Q: The target is a thioesterase-like protein from Actinomycetes: MTAAESAPGTLVARMGIEIVEEDPRRLVARMPLTGNRQMYGFLHGGASAAFAQALATHAAALEAGPGGRVTGQELSCTHHRAARGEGWVEGVCTPLYLGDAFGTYDVAVHDRRGNRIASARLTCRLRRAAGPSARPAPTGESALSREPALSEESA

The starting minibinder is: MRRLAVGDLTGTLSLSVEPFRDPDDPGRRLIRYTGRARVYDPARGRTLTVTVSYNAPEDDRELAREVRAETYDDIELVARMIAADNRRAQ

All structures and binding outcomes here are predictions, with no affinity measurements behind them.

The first step is Y54->F/D74->N/N86->K. Binder Y54, on strand 4, rests against target G45 and H79. On the binder's helix, D74 touches target G45 and hydrogen-bonds to the G46 backbone, while N86 touches target T71 and bonds to the G72 backbone. What happens?

A: The combination is predicted to be very harmful, leaving no reliable pose. Disturbing those hydrogen bonds may contribute, but no substitution can be singled out. The start remains the working design.

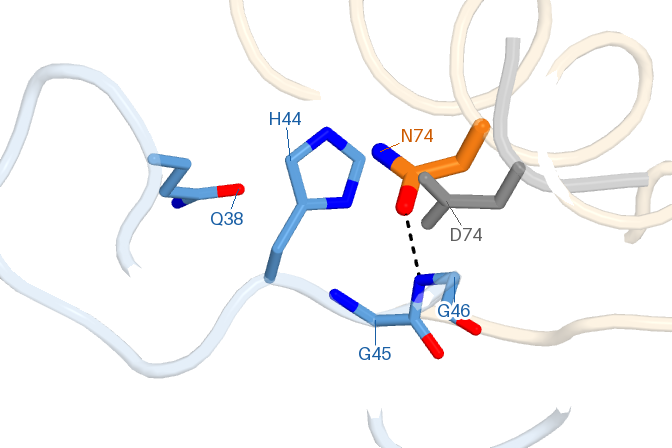
D74->N is shown near target Q38, H44, G45 and G46, with the old side chain gray, the new one orange and target residues blue. Here and below, any dashes link polar atoms that lie close in one sampled model; the description keeps to bonds found in a majority of the models.

Q: What about T49->I? Binder T49, on strand 4, pairs its backbone with target Q73 and L75.

A: This is predicted to be helpful, and it enters the working design. Isoleucine keeps the pairing and adds contact with target E74. Its branched side chain suits a strand and probably covers the glutamate's nonpolar stem.

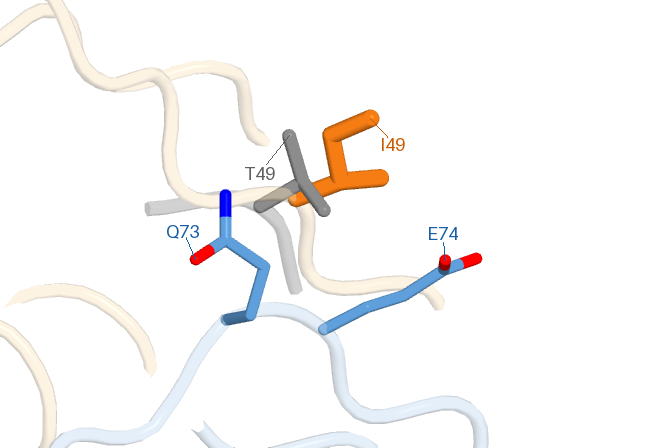
T49->I is shown beside target Q73 and E74.

Q: And E66->Q, at a helix position with no stable target contact in the working design?

A: It is predicted to be harmless, making essentially no difference. Glutamine finds no lasting partner either, which may be why. The working design keeps E66.

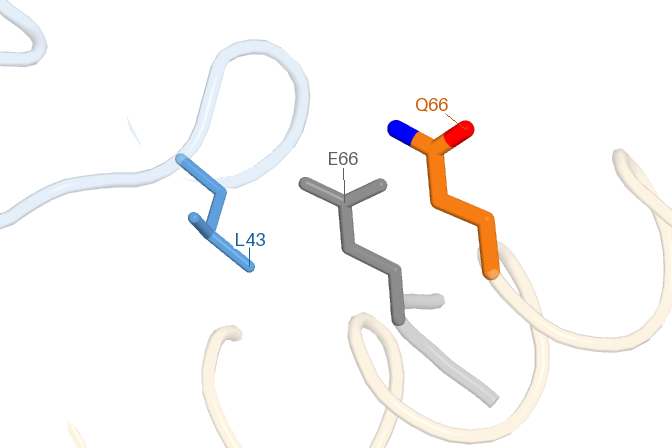
E66->Q is shown with target L43.

Q: Next is V52->Q/N86->H. Binder V52, on strand 4, grazes target A49, C77 and H79, while binder N86 holds target T71 and G72.

A: The pair is predicted to be strongly harmful and is dropped. The glutamine hydrogen-bonds to target H79, but the histidine only brushes target R69 and V70, and the binder shifts. Losing the G72 bond, or putting a polar group in a sheltered spot, could be responsible.

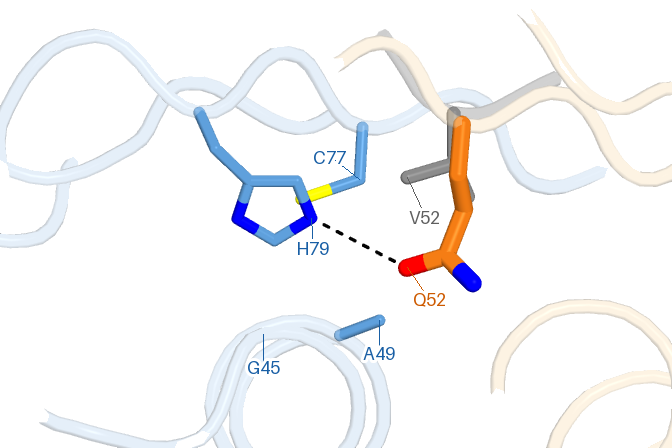
V52->Q is shown among target G45, A49, C77 and H79.

Q: How does M81->L/A89->I fare? On the helix, M81 lies against target A50 and Q53, and the A89 backbone hydrogen-bonds to target R69.

A: It is predicted to be very harmful, so the working design stands. Leucine keeps methionine's partners and adds target L11, while isoleucine trades the R69 bond for contact with target V70. The binder moves, perhaps to fit the bulkier helix end, though this step cannot separate the substitutions.

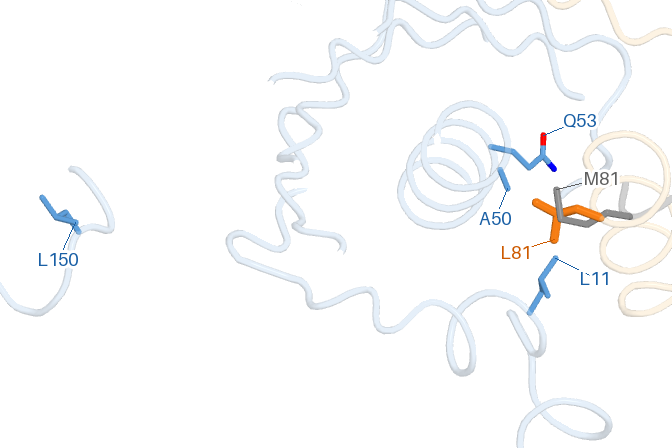
M81->L is shown with target L11, A50, Q53 and L150.

Q: What of R46->D/S53->W, both on strand 4? Binder R46 sits against the similarly charged target R125, and binder S53 pairs its backbone with target C77 and H79.

A: Together they are predicted to be harmful, and neither is kept. Aspartate forms a salt bridge with target R125, and tryptophan retains the pairing while touching target T78. These contacts look favorable and don't explain the result, although binder Y54 does lose a bond to the target G46 backbone.

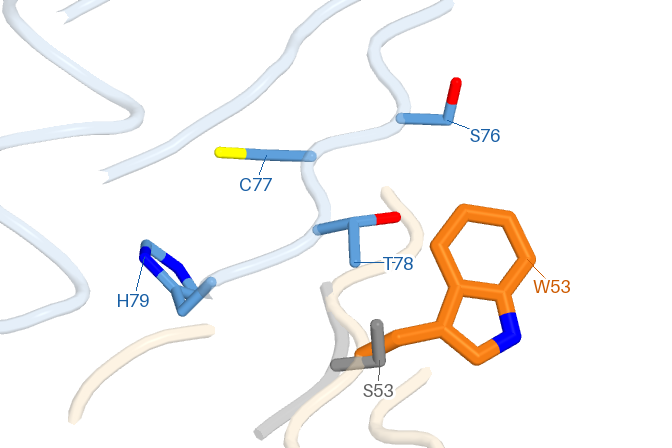
S53->W is shown alongside target S76, C77, T78 and H79.

Q: Binder V50, on strand 4, lightly touches target L75. What does V50->W do?

A: It is predicted to be severely harmful and is discarded. No dependable pose emerges, plausibly because tryptophan is too large to fit beside the paired strands.

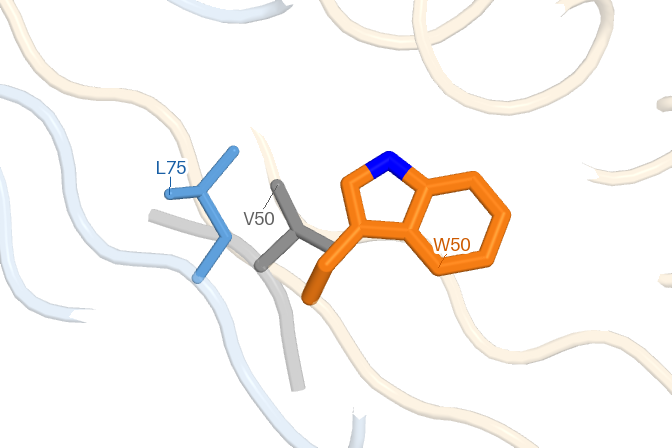
V50->W is shown next to target L75.

Q: Now consider N55->D/D74->E/V78->M. On strand 4, N55 grazes target H79. On the helix, D74 touches target F42 and bonds to the G46 backbone, and V78 meets target A49.

A: This set is predicted to be helpful, and all three join the working design. The pose shifts, and binder D55 pairs its backbone with target H79. Binder E74 hydrogen-bonds to that histidine and touches target G46 and A49, while binder M78 spans target A49, A50 and L75. Longer side chains may fill the gap better, and extended strand pairing may help, but the credit belongs to the set.

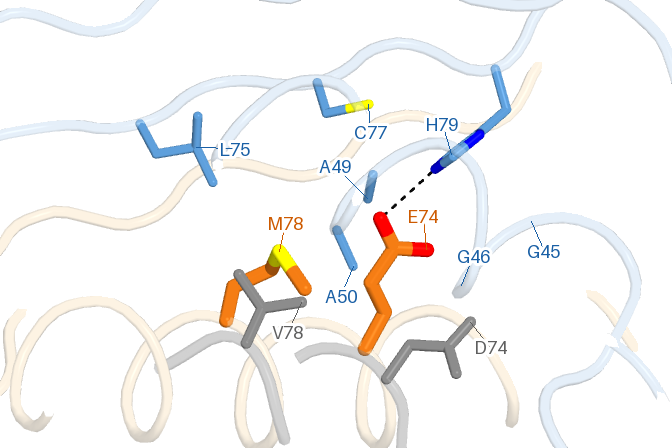
D74->E/V78->M is shown with target G45, G46, A49, A50, L75, C77 and H79.

Q: What about R32->L/I49->K? Binder R32, on strand 3, skims target T78 and H80. Binder I49 pairs with target Q73 and L75 and covers target E74.

A: The prediction is that this is very harmful, so it is set aside. Lysine might seem a match for the target's glutamate, but there is no trustworthy pose, and either substitution could be at fault.

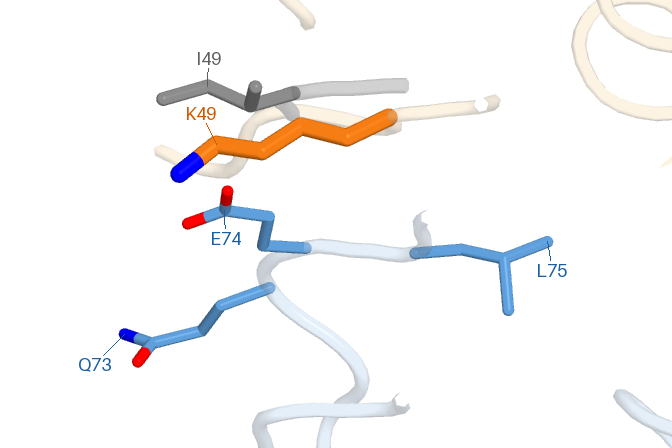
I49->K is overlaid on the earlier design's pose beside target Q73, E74 and L75.

Q: And R32->E alone, replacing that arginine near target T78 and H80?

A: It too is predicted to be very harmful, with no convincing pose, and R32 stays. Such light contacts don't explain so large an effect. The arginine might support the binder's own fold or charge balance.

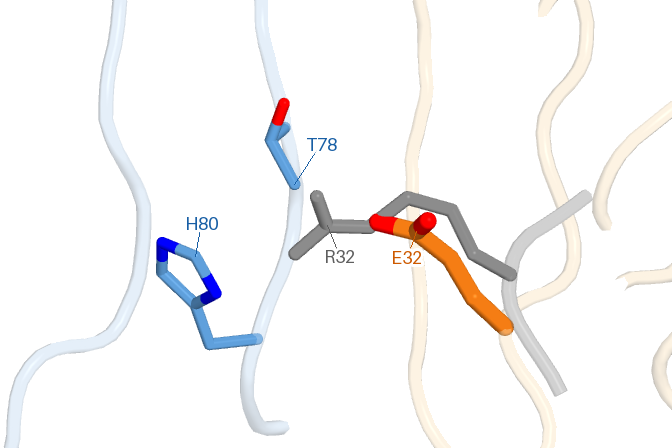
R32->E is overlaid on the earlier design's pose near target T78 and H80.

Q: How about R32->T/V52->W/D85->S? Binder R32 skims target T78 and H80, binder V52 grazes target C77 and H79, and helix residue D85 hydrogen-bonds to target Q53.

A: This step is predicted to be highly harmful and is not carried forward. The binder has no reliable placement. Crowding by tryptophan, loss of the arginine and loss of the Q53 bond are all possible causes.

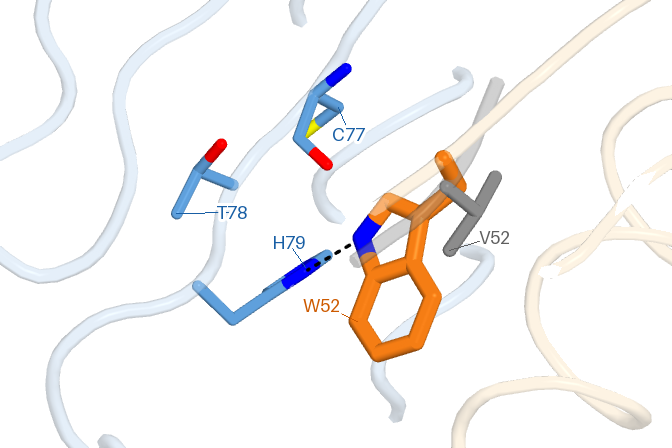
V52->W is shown near target C77, T78 and H79.

Q: What happens with V50->A/V52->I? These strand 4 valines make only glancing contact, V50 with target L75 and V52 with target C77 and H79.

A: Although chemically modest, the pair is predicted to be very harmful, and both valines stay. No credible pose remains. Side-chain size may be tightly constrained at one or both positions, possibly by packing within the binder.

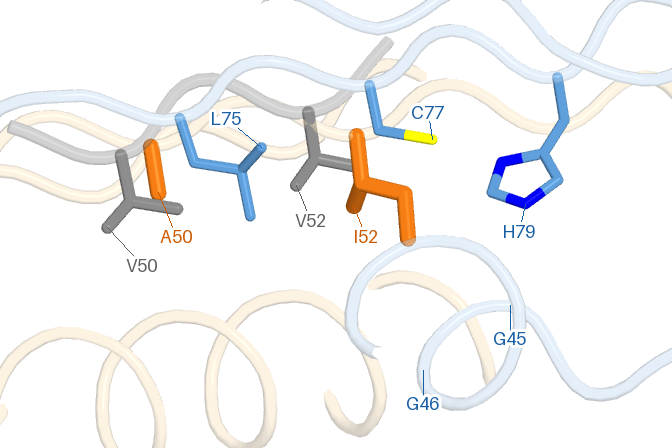
V50->A/V52->I is shown with target G45, G46, L75, C77 and H79.

Q: On the helix, M81 touches target A50, D85 bonds to target Q53, and R88 has no regular partner. What does M81->Q/D85->S/R88->V do?

A: It is predicted to be strongly harmful, leaving the working design unchanged. In a shifted pose, glutamine meets target L11, serine merely brushes target Q53 and V70, and valine rests on target G67 and R69. Losing the Q53 bond and making a nonpolar contact polar may outweigh the new packing.

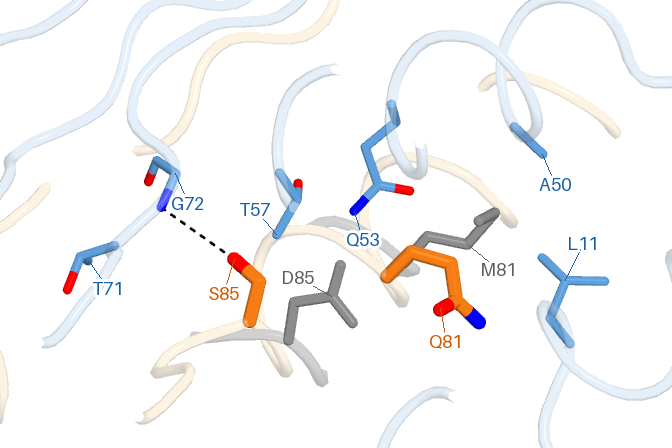
M81->Q/D85->S is shown with target L11, A50, Q53, T57, T71 and G72.

Q: And L63->Y/M81->L? Both are on the helix, where L63 has no persistent target contact and M81 touches target A50.

A: The pair is predicted to be helpful and joins the working design. Tyrosine reaches target A82, leucine contacts target L11 and A50, and binder R28 gains a bond to the target H80 backbone. Neither substitution is isolated, but the earlier setback involving M81->L may reflect A89->I or the different surroundings.

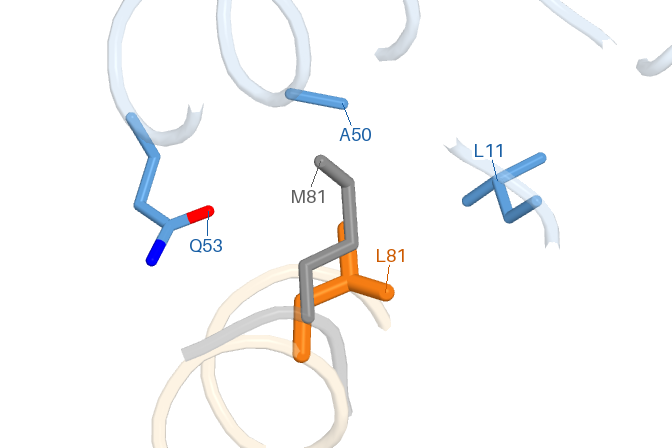
M81->L is shown beside target L11, A50 and Q53.

Q: What about G35->Q/L48->T/E66->Q? Binder G35, on strand 3, and E66, on the helix, lack stable target contacts, while L48, on strand 4, grazes target G72 and Q73.

A: This is predicted to be harmful and is not adopted. Threonine settles against target Q73, binder Q66 brushes target Y40, and binder Q35 finds no partner. Elsewhere, binder R28 loses its bond to target H80 and binder I82 leaves target G72, which may account for the decline.

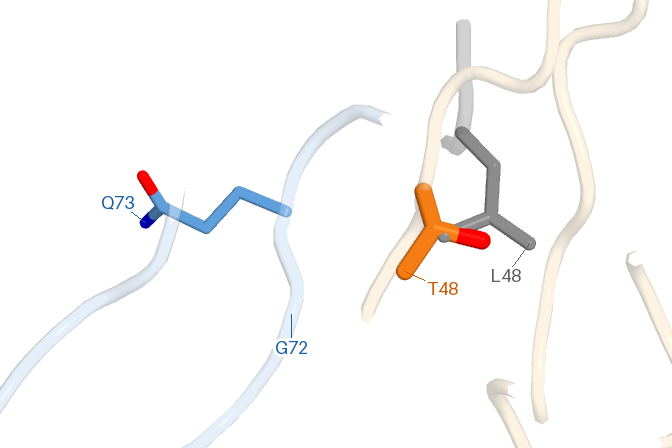
L48->T is shown near target G72 and Q73.

Q: Which design comes out best overall?

A: The one carrying T49->I/N55->D/L63->Y/D74->E/V78->M/M81->L, which is predicted to bind far better than the start: MRRLAVGDLTGTLSLSVEPFRDPDDPGRRLIRYTGRARVYDPARGRTLIVTVSYDAPEDDREYAREVRAETYDEIELMARLIAADNRRAQ

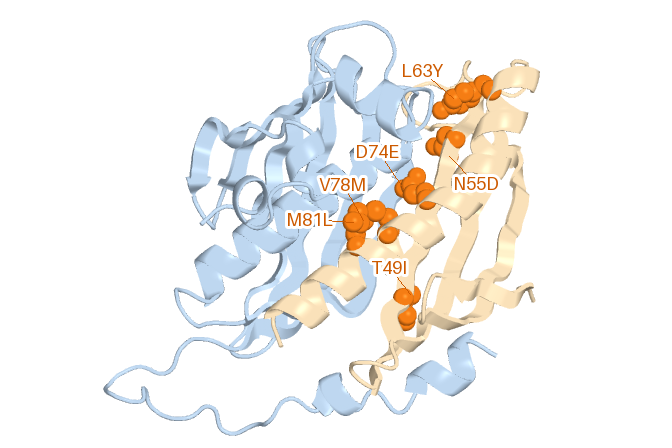
The whole final complex is shown with the target pale blue, the binder pale orange and side chains that differ from the start as orange spheres.

Q: So what does this target want from a binder?

A: The predictions favor a strand whose backbone, at binder positions 49, 51, 53 and 55, pairs with target Q73, L75, C77 and H79, with isoleucine at 49 covering target E74.

Alongside it, they favor a helix laying nonpolar L77, M78, L81 and I82 over target L11, G46, A49, A50 and L75. Polar side chains flank this patch: binder E74 bonds to target H79, binder D85 to target Q53, and binder N86 to the target G72 backbone. Binder Y63 extends the contact to target A82.

They disfavor tryptophan at binder position 50 and charge reversal at 32. Combined substitutions also suggest caution about replacing binder V52, D85 or N86, or enlarging A89. An added salt bridge or hydrogen bond does not by itself ensure better predicted binding.